User: What surface does this 66-residue minibinder cover on its target, a thioredoxin-dependent peroxiredoxin from Negativicoccus?

Target: MANLEVGAQAPAFTAWADNGQTVTKDSLKGQKVILYFYPKDKTPGCTLEAQNFQRHIGDFQKLGYAVYGISRDDANSHQDFKAKEQLEFALLSDPQGQMCRDFGVLQTEDPSEKIARSTFVMDQQGVLTHIYHGVKPATHIQEILKDLQA

Starting binder: SMEEVIRIAMEIVDRISKKNGGKVTDKMLEQVAKDPELAKKYGVSEKEMEILREFIEEMKSFDDDQ

Computed backbone of the complex, before any changes:
């Protein structure tokens, strides 16, 4: 389970949205989804990444995508982050790191197990259509928009 | 302020992307920040090049997120 492939089913997952609701892969069926994994709320790169997704949220919505950010922070941290940065898309908590491990985004060579910035795109059936590893906060949004508009 | 630097830098990123078929990378930002002819191609002024260089320095801190 170290790496996922385009064309395969995304791993199953259970995570908690900032509003307290459970979100699962099955609960997202019928919806095109962007899952972006980021290290930690309120840090400089993670803030820019979230701001960029928010700035372009209308573009993703027009293409039929819902955006979810995933970190190991809890729902209270996510609520504060969303309020401070005026984010409208859901942030999912993975405090035990199981979703992060199953998606292969934990840096296993680093004793801290920090999240490598990664983005996964799922179609309405939960099939992975795009996978991005090691994304750069400043330019990733243009990369993914270009790919999804093609 | 750093907020203003970031805002202007993201406008520059959008401009480069639009003029380059939707493609922009961190490496391209570095090149635009130091090459006046490339900056002119993307409509990036000398003042904006200075701001972009400041943003690129800030980008180095992004690896500290954890």
């Amino acid at each position: 389970m170290a790496n996922l492939e385009v064309g395969a089913q995304a791993p199953a997952f259970t995570a908690w949205a900032d509003n307290g609701q459970t979100v699962t892969k099955d609960s997202l069926k019928g919806q095109k989804v962007i899952l972006y994994f980021y290290p930690k709320d309120k840090t400089p790169g993670c803030t820019l990444e979230a701001q960029n997704f928010q700035r372009h949220i209308g573009d993703f919505q027009k293409l039929g995508y819902a955006v979810y950010g995933i970190s190991r922070d809890d729902a209270n941290s996510h609520q504060d982050f969303k309020a401070k940065e005026q984010l409208e898309f859901a942030l999912l908590s993975d405090p035990q790191g199981q979703m992060c491990r199953d998606f292969g985004v934990l840096q296993t060579e680093d004793p801290s197990e920090k999240i490598a910035r990664s983005t996964f795109v799922m179609d309405q059936q939960g099939v992975l259509t795009h996978i991005y590893h090691g994304v750069k906060p400043a330019t990733h949004i243009q990369e993914i928009l270009k790919d999804l508009q093609a | 302020s750093m907020e203003e630097v970031i805002r202007i830098a993201m406008e520059i990123v959008d401009r480069i992307s639009k003029k380059n078929g939707g493609k922009v990378t961190d490496k391209m930002l570095e090149q635009v920040a130091k090459d006046p002819e490339l900056a002119k191609k993307y409509g990036v002024s000398e003042k904006e090049m200075e701001i972009l260089r400041e943003f690129i320095e800030e980008m180095k801190s992004f690896d500290d997120d954890q």

Expert: It covers the target helix carrying L48 and R55, the loop leading into it, nearby R117, and the stretch from K136 to Q142. Binder M10, F55 and F62 gather around target L48, while binder D14, D26 and D65 supply polar contacts. Every structure and outcome here is computed, and none is measured.

User: True or false: the M10L/E11D candidate binds less tightly than the starting design.

Expert: False; it is predicted to bind more tightly and becomes the reference, the design that subsequent replacements build on. In binder helix 1, M10 touches target L48 and A138, whereas L10 lies against L48, Q51, N52 and R55. Binder D11 adds a salt bridge to target R55 that E11 lacks. Either replacement could account for the gain.

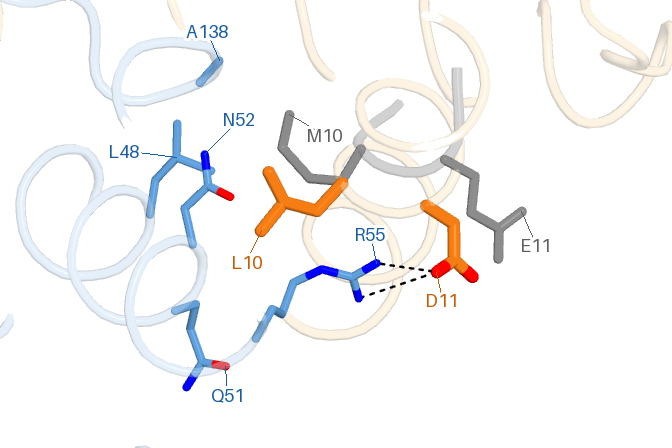
M10L/E11D, with old side chains gray, new ones orange, and target L48, Q51, N52, R55 and A138 blue. The close-ups each come from a single predicted structure, whose polar contacts are dashed; some don't hold up in repeat predictions, and the text doesn't count them.

User: Does L10Y/L29M/D64Q strengthen or weaken the complex?

Expert: It weakens the modelled complex greatly, leaving no reliable placement for the binder. Tyrosine may be too bulky for the space L10 fills, and D64Q removes a charge that pairs with target R117, but their effects cannot be separated from that of L29M.

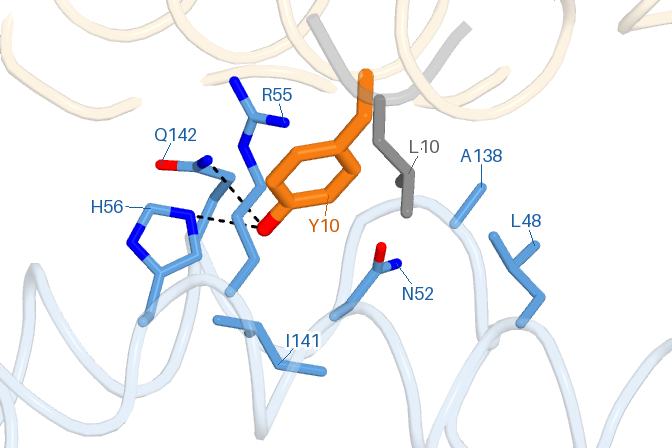
L10Y among target residues including L48, N52, R55 and H56.

User: How does E3R affect the thermodynamic favourability of binding?

Expert: It is essentially unaffected in the prediction, so the reference stands. In helix 1, E3 has no lasting partner, while R3 forms a salt bridge with target E85 and a hydrogen bond to the K84 backbone. These contacts bring no evident benefit.

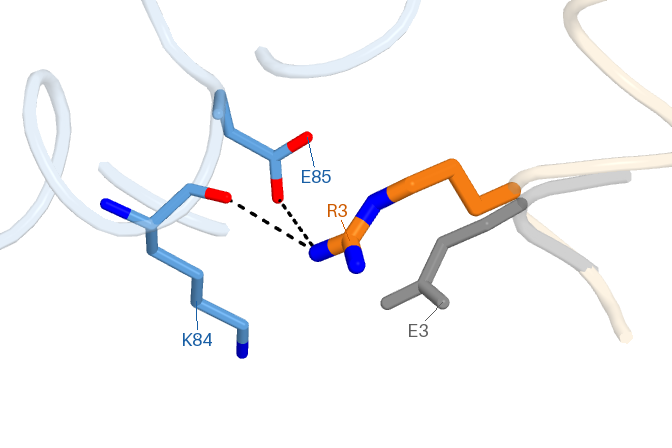
E3R with target K84 and E85.

User: True or false: L29T binds less tightly than the reference.

Expert: True, predicted binding is weaker. L29, in binder helix 2, rests against target T139, which threonine hardly reaches. The longer nonpolar side chain probably fills that gap better.

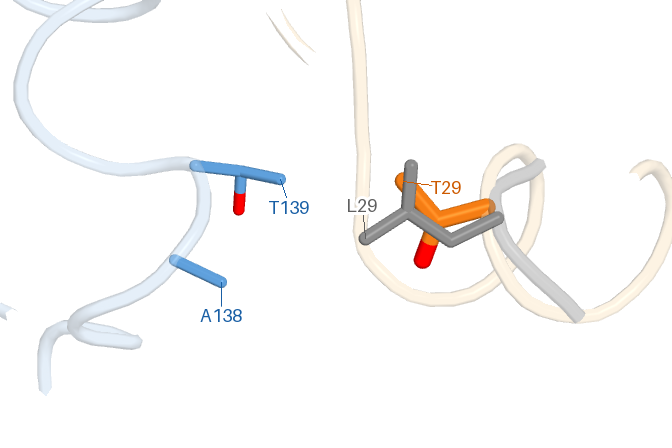
L29T with target A138 and T139.

User: Does L10N strengthen or weaken the complex?

Expert: It is predicted to weaken it sharply. Asparagine hydrogen-bonds to target N52 and still meets R55, but gives up leucine's packing against L48 and Q51. A polar bond seems a poor trade for that nonpolar coverage.

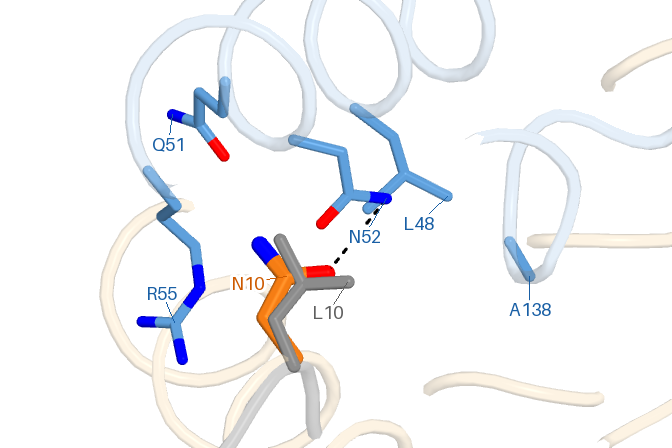
L10N with target L48, Q51, N52, R55 and A138.

User: What happens to the favourability of binding with M2Q/E3R/D65E?

Expert: It goes up in the prediction, and this candidate becomes the reference. In the binder's tail, D65 has no steady contact in the outgoing reference. The longer E65 hydrogen-bonds to target T43 and the G45 and C46 backbone, and pairs with R117. A carboxylate suits the start of a helix, where backbone NH groups are free. Binder R3 again reaches target K84 and E85, and binder Q2 grazes target P44. Since E3R alone changes little, D65E is the likeliest contributor, though it is not isolated.

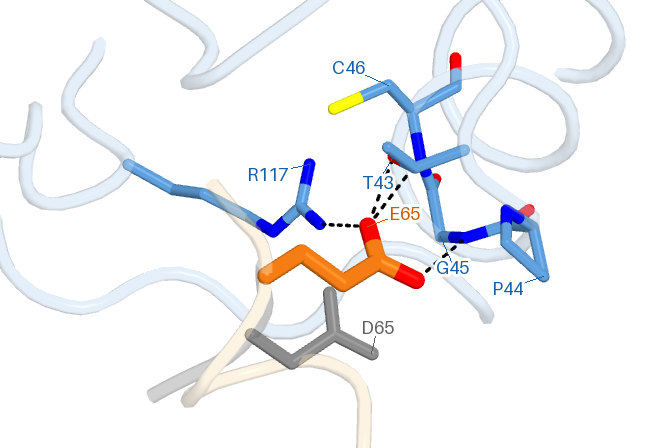
D65E with target T43, P44, G45, C46 and R117, the old binder overlaid on the new pose.

User: True or false: L10Q/V13M/G21W loosens binding.

Expert: True, predicted binding is far weaker, and no trustworthy pose emerges. In the reference, binder V13 touches target Q142 and binder G21 skims target K146. Another polar residue at binder position 10 echoes L10N, but the bulk added at 13 and 21 could also matter.

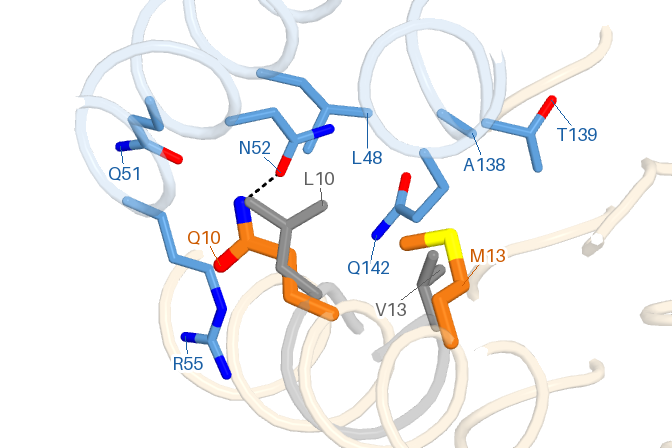
L10Q/V13M among target residues including L48, N52, R55 and Q142.

User: Is the complex stronger or weaker with F55Y?

Expert: Weaker, as modelled. In binder helix 4, either ring contacts target L48 and A138, but with tyrosine, binder F62 loses its contacts with target G45, L48 and R117. Accommodating the hydroxyl may shift that helix.

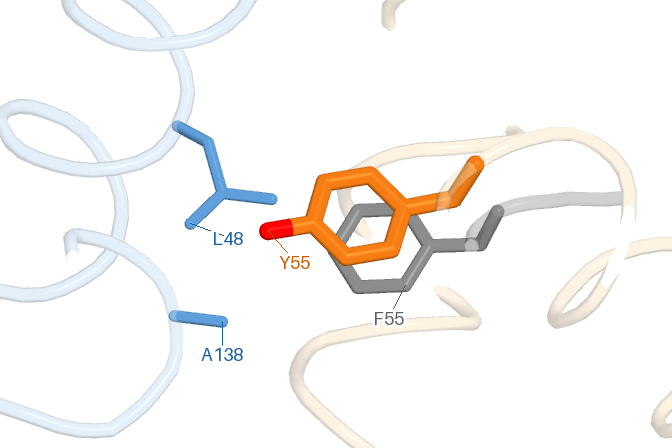
F55Y with target L48 and A138.

User: How does D11I/D14Y/Q66M affect the favourability of binding?

Expert: Computed favourability drops steeply. Both helix 1 aspartates lose their salt bridges to target R55. I11 finds no partner, and Y14 merely leans on target H56, where D14 hydrogen-bonds to H56 and Q142. At the binder's end, M66 trades a hydrogen bond to target S112 for packing. Losing the acids is a plausible cause.

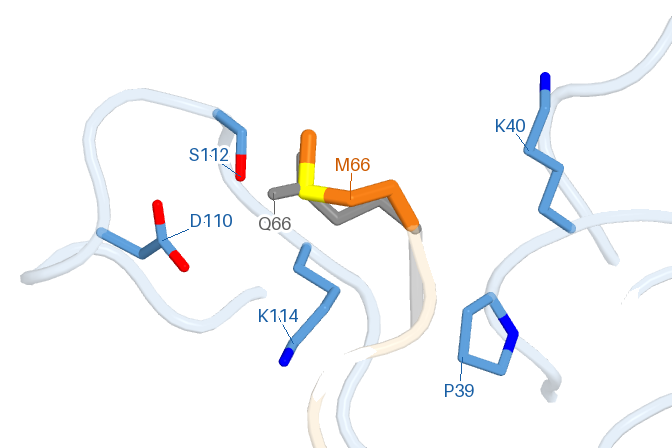
Q66M with target P39, K40, D110, S112 and K114.

User: True or false: V24L/D26L/M59V binds less tightly than the reference.

Expert: True, by a wide predicted margin. In binder helix 2, D26 lies against target K136 and hydrogen-bonds to T139, whereas leucine only brushes T139. Binder L24 keeps valine's partners, and binder V59 sits more firmly on target A138. That points toward D26L without proving it.

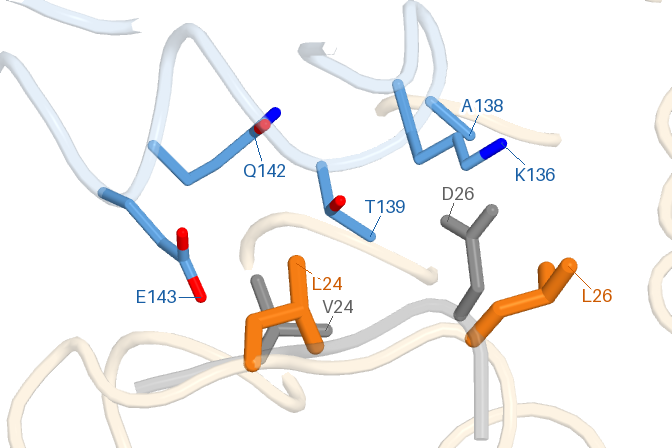
V24L/D26L among target residues including K136, T139 and Q142.

User: Does S17K strengthen or weaken the complex?

Expert: It weakens the predicted complex. Either helix 1 side chain touches target Q142, but with lysine, binder D14 loses its hydrogen bonds to target H56 and Q142, and binder L29 leaves target T139. The longer side chain may unsettle its neighbours.

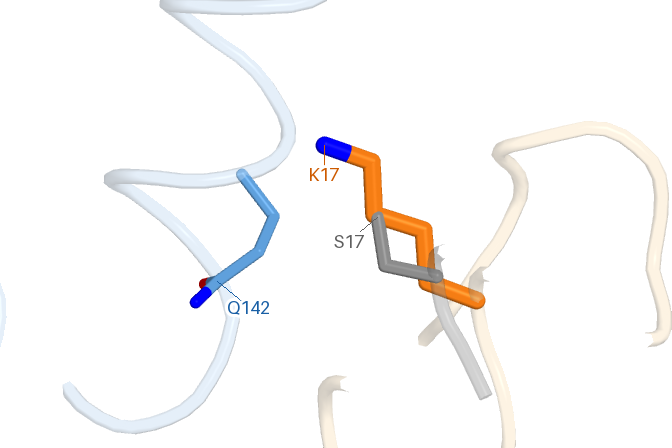
S17K with target Q142.

User: What does D26R do to the favourability of binding?

Expert: It falls a long way in the prediction. The hydrogen bond to target T139 disappears, and a positive charge replaces a negative one beside target K136. Repulsion probably compounds the lost bond.

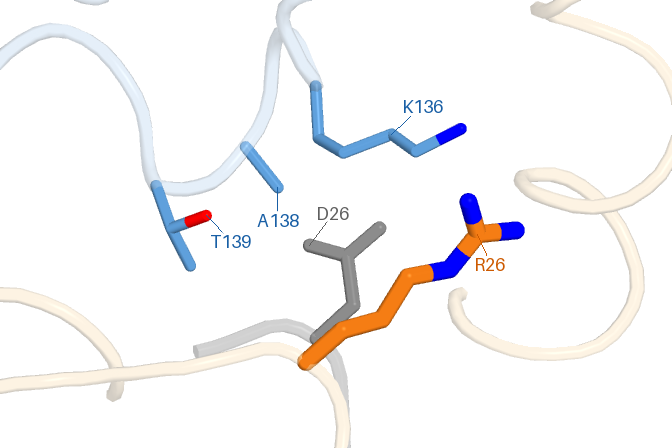
D26R with target K136, A138 and T139.

User: True or false: K19R loosens binding.

Expert: False; expected binding is roughly equal, and the reference stays. Neither side chain at this helix 1 position engages the target steadily, and the charge is conserved.

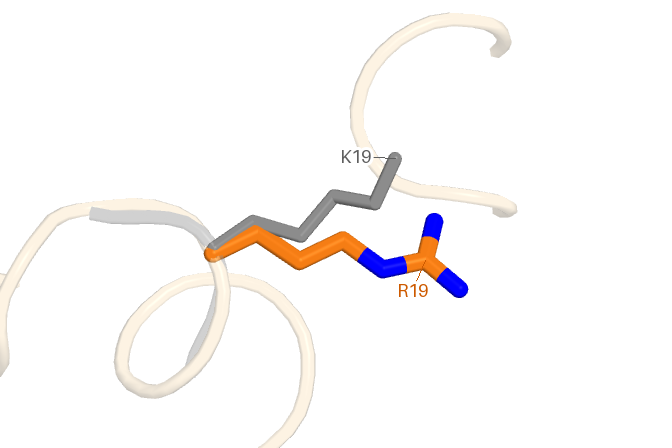
K19R, with no target residue near enough to draw.

User: Does G21L/V24Q/E65A strengthen or weaken the complex?

Expert: It weakens the computed complex severely. Alanine loses the glutamate's bonds to target T43, G45, C46 and R117. In the loop after binder helix 1, Q24 gives up valine's packing against target T139 and Q142. Either loss could be costly. Binder L21, like glycine, scarcely meets target K146.

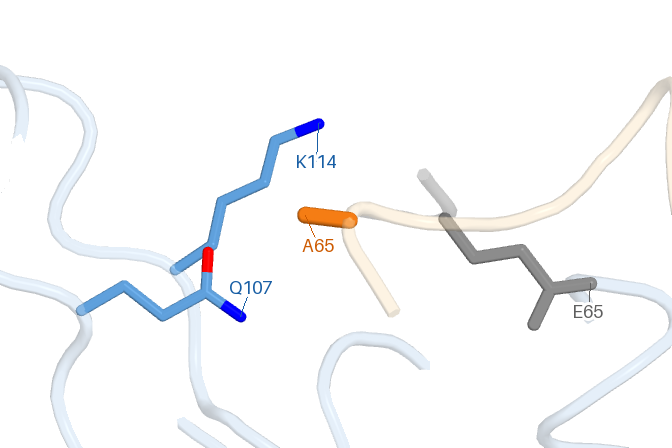
E65A with target Q107 and K114, the old binder overlaid on the new pose.

User: How is the favourability of binding affected by Q66D?

Expert: It is predicted to stay about level, so Q66 remains. Glutamine contacts target S112 and K114, while aspartate bonds to T43, G45, K114 and R117. Meanwhile, binder F62 lets go of target R117 and P137, and binder D63 loses its salt bridge to target K136. Gains and losses may cancel.

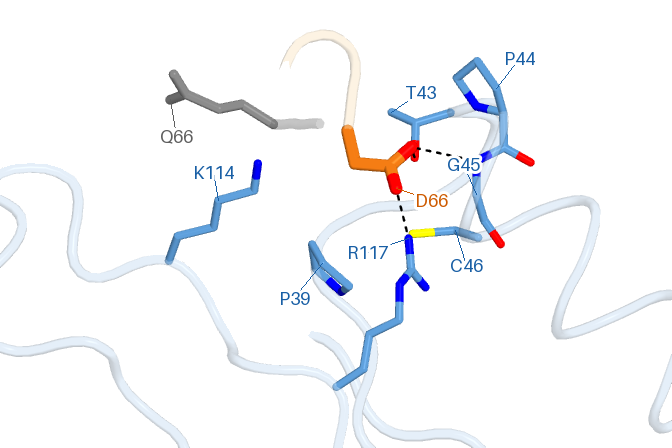
Q66D with target residues including T43, G45, K114 and R117, the old binder overlaid on the new pose.

User: True or false: I6M/K23R/F55R binds less tightly than the reference.

Expert: False; modelled binding is roughly equal, and the reference is kept. In helix 1, M6 retains target T47 and L48 and swaps Q51 for P44. Binder R23 stays against target K146 despite their like charges, and binder R55 loses the ring's packing against target L48 and A138. Binder M59 now covers A138, but the contacts do not fully explain this tolerance.

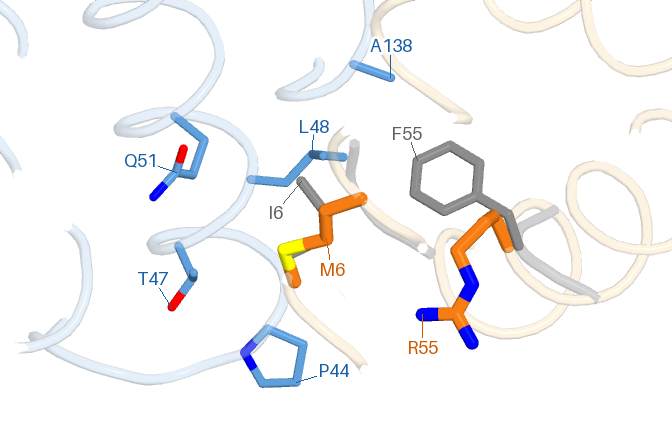
I6M/F55R with target P44, T47, L48, Q51 and A138.

User: Is the complex stronger or weaker with I6V/V24T/F62V?

Expert: Much weaker, by prediction. Binder F62 spans target P44, G45, L48 and P137, with a backbone hydrogen bond to R117, while valine keeps only P44. Binder V6 hardly reaches target L48 and Q51, and binder T24 loses target Q142. Packing thins at every replaced site, so none takes sole blame.

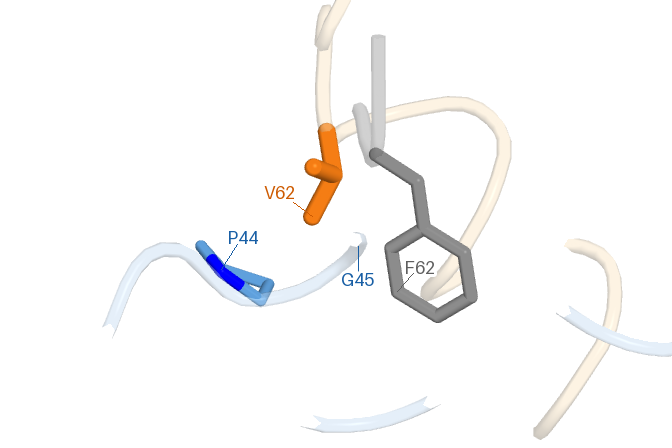
F62V with target P44 and G45, the old binder overlaid on the new pose.

User: How does I6N affect the thermodynamic favourability of binding?

Expert: Predicted favourability goes up, making this candidate the reference. Asparagine drops isoleucine's contact with target T47, stays against L48 and Q51, and adds a hydrogen bond to Q51. An amide probably suits that polar neighbour better.

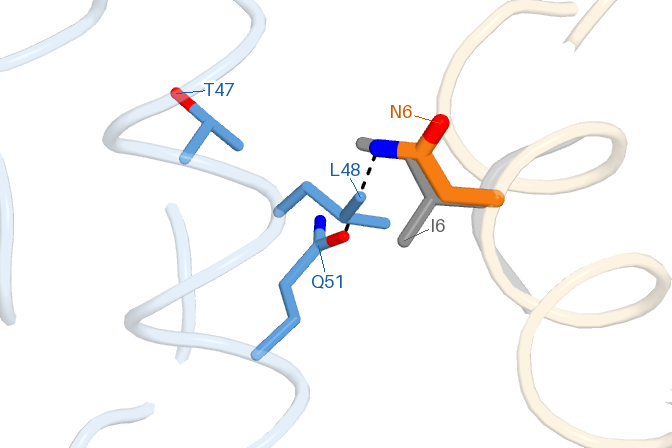
I6N with target T47, L48 and Q51.

User: Which design comes out best overall?

Expert: The one carrying M2Q/E3R/I6N/L10 in helix 1, or in full, M2Q/E3R/I6N/M10L/E11D/D65E. It is predicted to bind far better than the start, with a confidently modelled interface.

Final binder: SQREVNRIALDIVDRISKKNGGKVTDKMLEQVAKDPELAKKYGVSEKEMEILREFIEEMKSFDDEQ

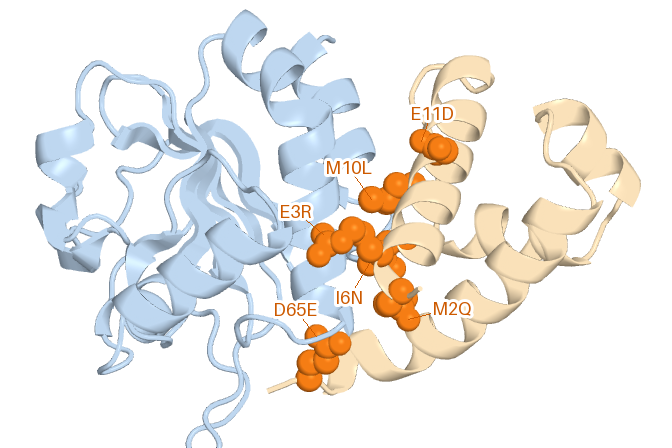
The final complex, with the target pale blue, the binder pale orange, and side chains that differ from the start as orange spheres.

User: What does this target want from a binder?

Expert: The predictions favour nonpolar packing around target L48, bordered by acids. In the binder, that means leucine at 10 and probably a large ring at 62, with asparagine at 6 to bond with target Q51. Target T139 favours binder L29 and probably V24. The favoured binder acids are D11 and D14 facing target R55, D26 beside target K136 and T139, and E65 at the start of the target helix near R117. Of these acids, only D26 is replaced on its own, so the case for the others is less direct.

The predictions disfavour a polar side chain at binder position 10, a positive charge at 26, lysine at 17, threonine at 29 and tyrosine at 55, although arginine at 55 is tolerated in combination. Extra salt bridges from binder positions 3 or 66 bring no clear predicted gain by themselves.